Designing a nanobody against DsrE

A proline in a surface loop, next to a short stretch of helix, marks this site on the sulfur reduction protein DsrE from the Terrabacteria group. The binder is a nanobody with three binding loops, CDR1 to CDR3. All structures and binding changes here come from a computational model, and none is measured.

Target sequence, possibly one domain of the protein: MKTLTMFLTTTPYAYENTHTAIQLARAALDKGYAVNLFASADGVHNFSRDQNPKGLPHASKEFAELMARGLRVELCGTCLNFRGIGADDFLPGAEPSSMKRLFGLMKLSDVFITLGS

Starting nanobody: QVQLQESGGGLVQAGGSLRLSCAASGGTHSIFGMAWFRQAPGKAREFAAGILPELDVTDYEDSVKGRFTISRDNAKNTMYLQMNSLKPEDTAVYYCAAKLSRRNIRLSDQSLYDYWGKGTQVTVSS

The predicted pose of the binder on its target:
């Protein structure tokens, strides 16, 4: 089984990276990959609860669907703290994590993709 | 303690329909997800359909997608499985399961489910 990890650092709705991450995760899950997403910096906002996008796809809802299918989501804990985002403010299933864990994911993955600004 | 009671199983001819119900009681506010698993004679138990009501998310095993529909009535704490276009290979004991944990929300992983019903038999004849 092959492993894909995506490193997402950009906010939803201002960049195409969120859409790209969603489509890559969906395709990889369909092909039987283990799929990880690590969100850092403003990328953590992709997983905030109660988003209300005007005229755009609902990022957190699409990520929730993918997580129910096996997508693993880890959020940089320091980035959450800097932004005042608590445990109840992001999607169930997403987990606080660390840069040490990110380096581990980089080593373990067959494919590693950075989606940044 | 959460208790789960299945109903609605029975004998039906191929091409027919059945609606399974899973009534939950005891501590039901703690339930994060629910699912139907099925076990055919001599086979391992397998995922059929699951739901995360808070997130409005459902998932289905490929072999039932388009024929089965999972839903939940929050007011009645009851999950339903509408099974249409039934085939003989759908013959199995169907188990209702509930998960409390909000971590690792994958619906198809049976190891993540904390409570299980006793099962209801579905038999589809040719």
């Amino acid at each position: 089984m092959k492993t894909l990890t995506m490193f997402l650092t950009t906010t939803p709705y201002a960049y195409e990276n969120t859409h790209t991450a969603i489509q890559l995760a969906r395709a990889a899950l369909d092909k039987g990959y283990a799929v990880n997403l690590f969100a850092s910096a403003d990328g953590v906002h992709n997983f905030s609860r109660d988003q209300n996008p005007k005229g755009l796809p609902h990022a957190s809802k699409e990520f929730a669907e993918l997580m129910a299918r096996g997508l693993r989501v880890e959020l940089c804990g320091t980035c959450l703290n800097f932004r005042g985002i608590g445990a109840d403010d992001f999607l169930p299933g997403a987990e606080p994590s660390s840069m040490k864990r990110l380096f581990g994911l980089m080593k373990l993955s067959d494919v590693f993709i950075t989606l940044g600004s | 303690q959460v208790q789960l009671q299945e109903s609605g199983g029975g004998l039906v001819q191929a091409g027919g329909s059945l609606r399974l119900s899973c009534a939950a009681s005891g501590g039901t506010h703690s339930i994060f997800g629910m699912a139907w698993f099925r076990q055919a004679p001599g086979k391992a138990r397998e995922f059929a359909a699951g739901i995360l009501p808070e997130l409005d998310v459902t998932d289905y095993e490929d072999s039932v997608k388009g024929r089965f529909t999972i839903s939940r009535d929050n007011a009645k704490n009851t999950m339903y499985l509408q099974m249409n276009s039934l085939k003989p290979e759908d013959t199995a004991v169907y188990y209702c399961a509930a998960k409390l944990s909000r971590r690792n929300i994958r619906l198809s992983d049976q190891s993540l489910y904390d409570y299980w019903g006793k099962g209801t038999q579905v038999t589809v004849s040719s």

Numbering is sequential along each chain, with no antibody scheme. Every replacement is in the nanobody, and each step is compared with the working design, which changes only when a step improves on it.

1. What does Arg106→Leu do in CDR3, where the arginine rests against the target's Gly70? The modelled interface deteriorates sharply. No reliable pose emerges, so contacts cannot explain the loss.

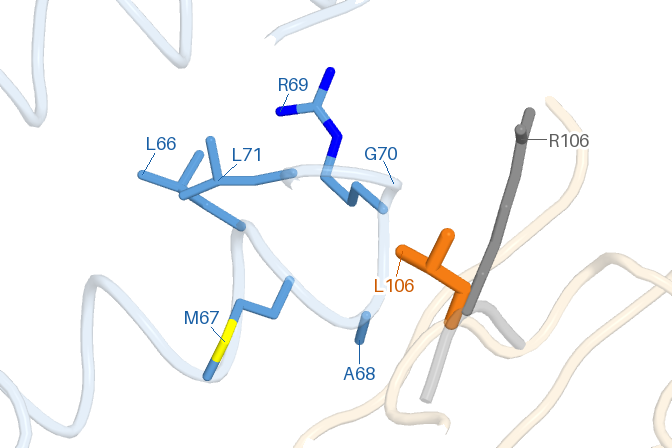
Arg106→Leu laid onto the earlier pose near target Met67 to Gly70, with the old side chain gray, the new one orange and target residues blue. These views use one predicted model apiece and draw its polar contacts as dashes; the description keeps to bonds found in a majority of the models.

2. How about Asp59→Asn, removing a CDR2 charge that only grazes the target's Ala68 and Arg69? Computed binding is essentially unchanged, and Asp59 stays. Asparagine grazes the same pair, suggesting that this charge contributes little.

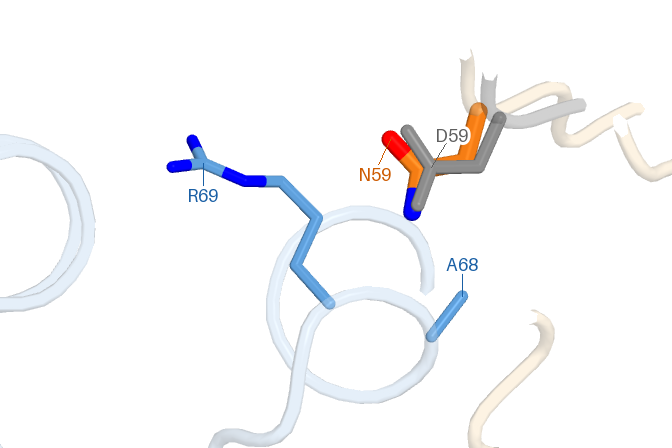
Asp59→Asn beside target Ala68 and Arg69.

3. In CDR2, Leu55 lies against the target's Pro92, so how does Leu55→Phe fare? Predicted affinity is much lower. The model cannot place this variant with confidence; perhaps the larger ring does not fit in this arrangement of the loops.

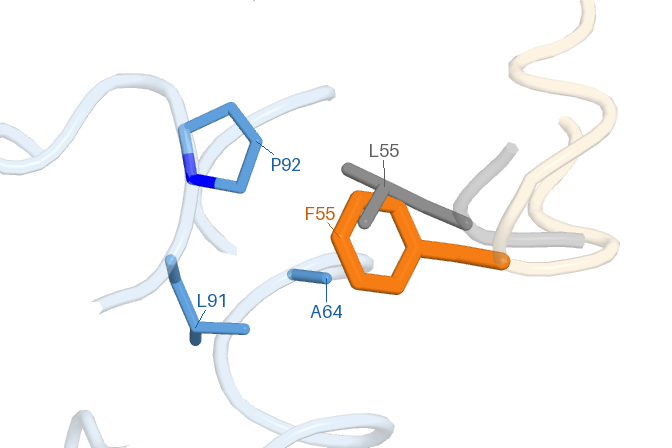
Leu55→Phe near target Ala64, Leu91 and Pro92.

4. What follows from Glu54→Leu, at a CDR2 position that forms a salt bridge with the target's Arg49? It is predicted to weaken binding greatly. The pose is uncertain, but leucine cannot pair with a positive charge, a plausible cause.

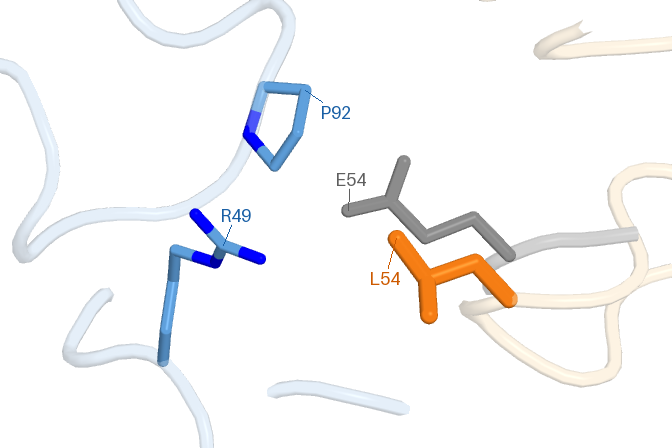
Glu54→Leu near target Arg49 and Pro92.

5. Asp59 is peripheral, while Ile105 in CDR3 sits against the target's Met67 and Pro92, so what does Asp59→Tyr + Ile105→Trp bring? Computed binding goes far down, with no dependable pose. Tryptophan may crowd the space between helix and loop, though the tyrosine could also be responsible.

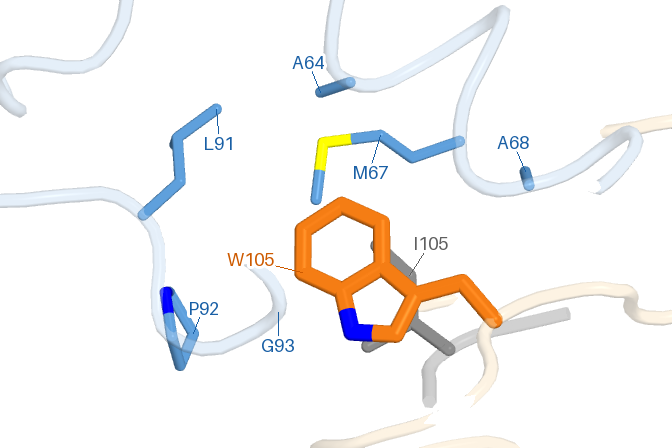
Ile105→Trp near target Met67, Pro92 and Gly93.

6. What about His29→Leu + Ile105→Leu, changing a CDR1 residue with no steady target contact and that same isoleucine? The modelled interface improves, and both enter the working design. Leu105 keeps the target's Met67 and Pro92 and adds Gly93, while Leu29 makes no lasting contact. Leucine branches farther from the backbone and may fill the space better, but the two effects are not separated.

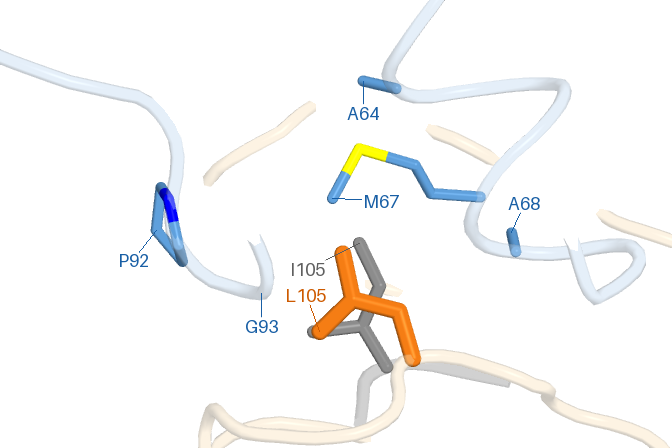
Ile105→Leu beside target Met67, Pro92 and Gly93.

7. Asn104 in CDR3 leans on the target's Arg72, so what happens with Asn104→Gly? Predicted affinity is far lower, and the pose is unresolved. Glycine removes the contacting side chain and may also loosen the loop.

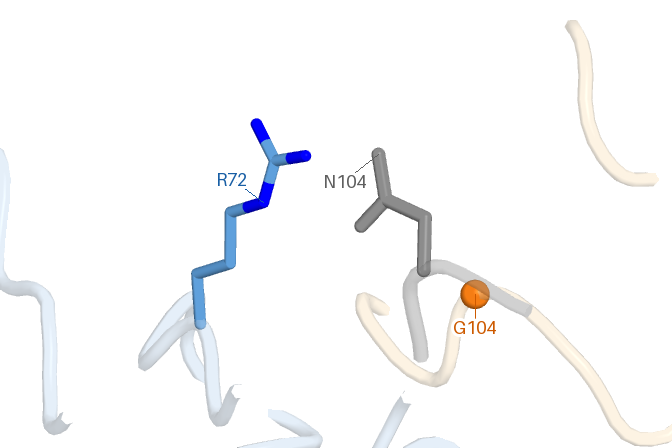
Asn104→Gly near target Arg72.

8. What comes of Phe32→Ala + Leu52→Ile + Arg106→Trp, where the old residues respectively touch the target's Pro92, brush Ala68 and rest on Gly70? The modelled interface deteriorates severely. With three changes and no trustworthy pose, the cause is open; losing the CDR1 ring against the proline is one candidate.

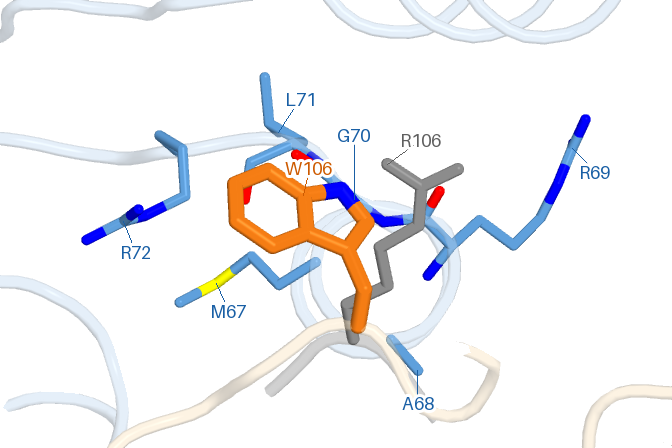
Arg106→Trp laid onto the earlier pose near target Met67 to Arg72.

9. Leu107 in CDR3 meets the target's Ala68 through both packing and a hydrogen bond between backbones, so how does Leu107→Phe do? Computed binding goes down steeply, and no clear pose is found. A bulkier ring might hold the two backbones too far apart.

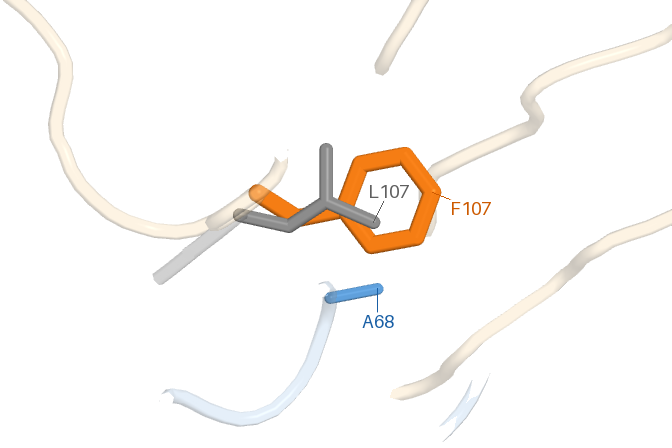
Leu107→Phe near target Ala68.

10. What is the effect of Asn104→Gly + Arg106→Pro + Ser111→Glu, replacing CDR3's contacts with the target's Arg72 and Gly70, plus a serine with no steady partner? The set is predicted to weaken binding greatly and gives no reliable pose. Gly104 alone does the same, so this says little about the other two.

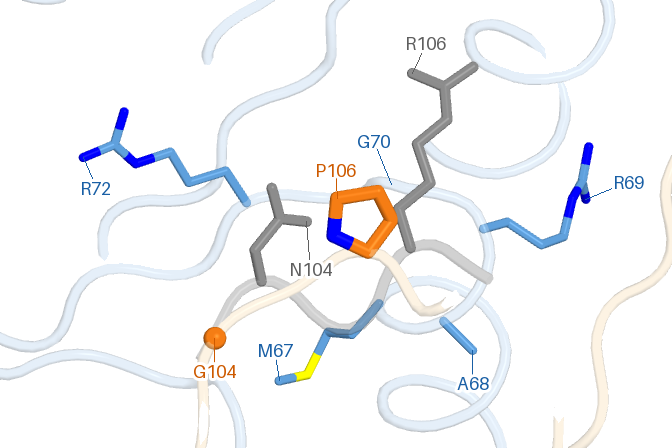
Arg106→Pro + Asn104→Gly near target Gly70 and Arg72.

11. And Leu55→Phe + Arg103→Lys + Arg106→Leu, where the old residues respectively touch the target's Pro92, form a salt bridge with Glu95 and rest on Gly70? Predicted affinity is higher, and all three join the working design. Phe55 meets the target's His58, Ser60, Lys61 and Ala64. Leu106 lies against Arg69 and forms a backbone hydrogen bond with Met67, while Lys103 only skims Glu95 and its surroundings. The binder's Leu52 and Glu54 gain packing, although the Glu54 salt bridge and the Phe32 contact with the proline disappear. Phe55 and Leu106 each fare poorly alone in the starting design, so their value seems to depend on each other, on Lys103 or on the step 6 replacements.

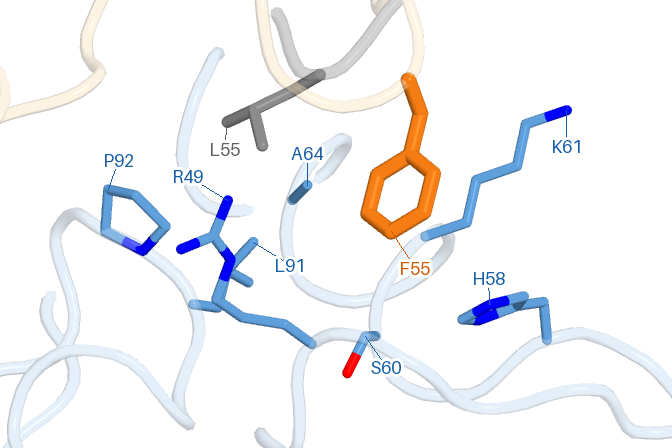
Leu55→Phe among target His58, Ser60, Lys61 and Ala64.

12. What does Asp59→Arg + Arg102→Ser + Leu106→Ile do, given that Asp59 is marginal, Arg102 touches the target's Pro92 and bonds to Gly93 through its backbone, and Leu106 bonds likewise to Met67? Computed binding goes far down. Ser102 hardly reaches the target loop, Ile106 shifts to Gly70, and Arg59 meets the like-charged Arg69. Both backbone bonds are gone, which may explain the drop, though no single replacement can be blamed.

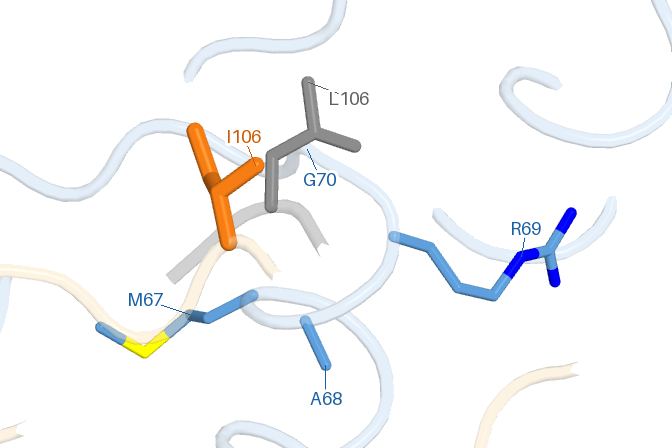
Leu106→Ile beside target Met67, Arg69 and Gly70.

13. How does Asn104→Gly + Leu105→Ile + Leu106→Pro fare, across a run that touches the target's Arg72, Met67, Pro92, Gly93 and Arg69? The modelled interface deteriorates drastically, leaving no credible pose. Proline constrains the backbone and lacks an amide hydrogen, but Gly104 could again be enough to cause the loss.

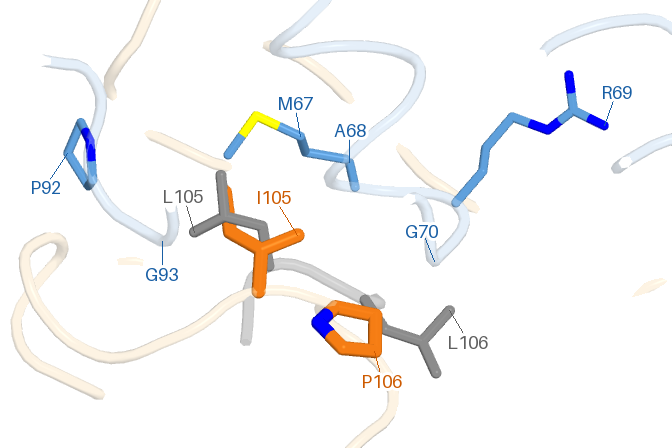
Leu105→Ile + Leu106→Pro near target Met67, Gly70 and Pro92.

14. What about Leu105→Val, one carbon smaller, at the contact with the target's Met67, Pro92 and Gly93? Predicted affinity is much lower. Valine touches all three, yet the binder loses the Leu106 backbone bond to Met67 and the Glu54 contact with Leu91. A shorter side chain, branched close to the backbone, probably seats the loop differently.

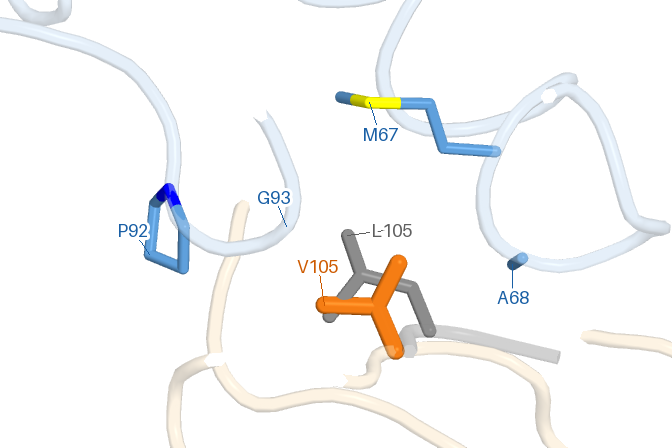
Leu105→Val beside target Met67, Pro92 and Gly93.

15. What happens with Ser30→Gly, at a CDR1 position with no steady target contact? It is predicted to strengthen binding and enters the working design. Gly30 has no steady partner either, but Phe32 returns to the target's Pro92, Leu52 reaches Ala64, and Glu54 regains its salt bridge with Arg49. Glu54 leaves Leu91, and Phe55 leaves His58 and Lys61. The effect appears indirect, perhaps because glycine lets the loops settle differently.

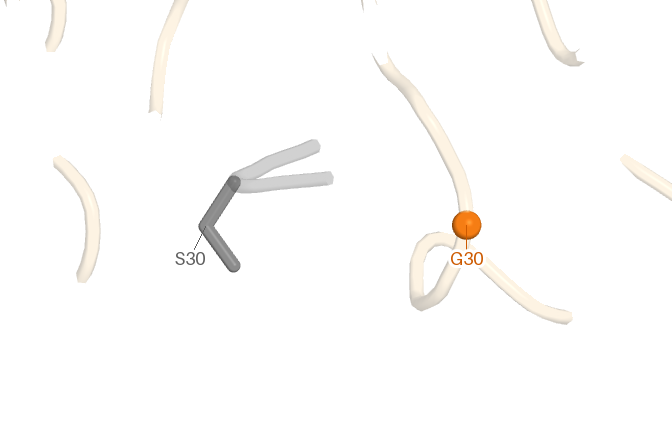
Ser30→Gly with the old binder laid onto the new pose and no target residue close enough to draw.

16. What follows from Glu54→Asp + Arg102→Leu + Leu105→Ile, when all three old residues touch the target's Pro92, Glu54 pairs with Arg49, and Arg102 hydrogen-bonds to the Phe90 backbone? Computed binding goes down heavily, and the pose is in doubt. Aspartate may be too short for the salt bridge. Leu102 removes a positive charge near Arg49 but also a hydrogen-bonding side chain; the effects cannot be separated.

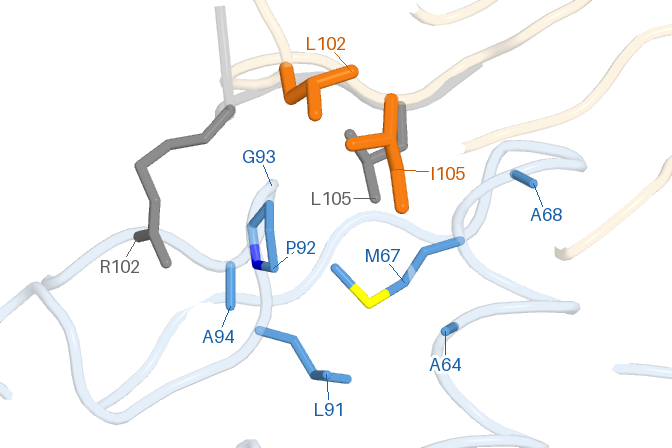
Leu105→Ile + Arg102→Leu near target Met67, Pro92 and Gly93.

17. Lys103 now rests on the target's Glu95, and Leu106 on Arg69 and Gly70, so what does Lys103→Ser + Leu106→Ser bring? Predicted affinity is lower. Ser106 keeps the backbone bond to Met67, and Asn104 gains a hydrogen bond to Arg72, but both serines pack little. Leu52 also leaves the helix, and the Glu54 salt bridge breaks. Side-chain bulk probably helps at one or both positions.

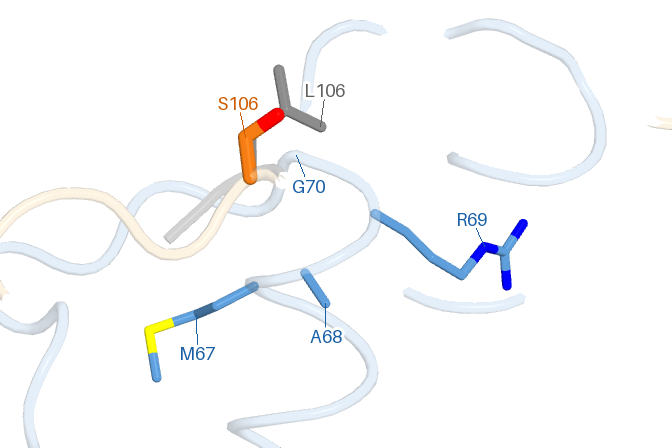
Leu106→Ser beside target Met67, Arg69 and Gly70.

18. What does Phe55→Leu do, now that the ring spans the target's Ala64, Leu91 and Pro92? The modelled interface deteriorates. Leucine keeps only Pro92, and the binder's Leu52 and Glu54 lose packing, although Asp56 gains a salt bridge with Lys61. In this setting, unlike step 3, the ring seems to earn its place by bridging helix and loop.

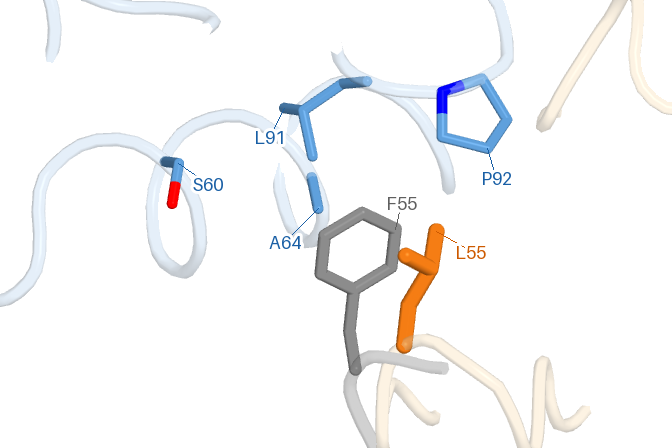
Phe55→Leu near target Ala64, Leu91 and Pro92.

The best design is the one from step 15, carrying His29→Leu + Ser30→Gly + Leu55→Phe + Arg103→Lys + Ile105→Leu + Arg106→Leu. Its predicted affinity is much higher than at the start, and its interface is modelled with confidence.

Final nanobody: QVQLQESGGGLVQAGGSLRLSCAASGGTLGIFGMAWFRQAPGKAREFAAGILPEFDVTDYEDSVKGRFTISRDNAKNTMYLQMNSLKPEDTAVYYCAAKLSRKNLLLSDQSLYDYWGKGTQVTVSS

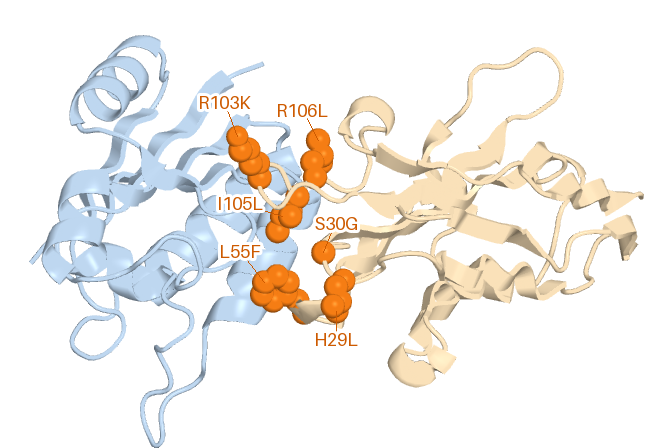
The whole final complex, with the target pale blue, the binder pale orange and side chains that differ from the start as orange spheres.

The predictions favor a binder that surrounds the target's Pro92 and covers the neighboring helix with nonpolar side chains. Phe32, Glu54, Phe55, Arg102 and Leu105 all meet that proline. Position 105 appears to suit leucine, while 55 prefers phenylalanine only alongside the other replacements. The binder's Leu52 and Val57 cover the helix around Ala64.

The predictions also favor hydrogen bonds between backbones, from binder positions 102, 106 and 107 to the target's Gly93, Met67 and Ala68, with leucine at 106 in this setting and at 107. Around these, they support glutamate at 54 facing the target's Arg49, asparagine at 104 against Arg72, and glycine at 30 away from the contact. They argue against leucine at 54, glycine at 104, valine at 105, phenylalanine at 107, and shrinking both 103 and 106 to serine.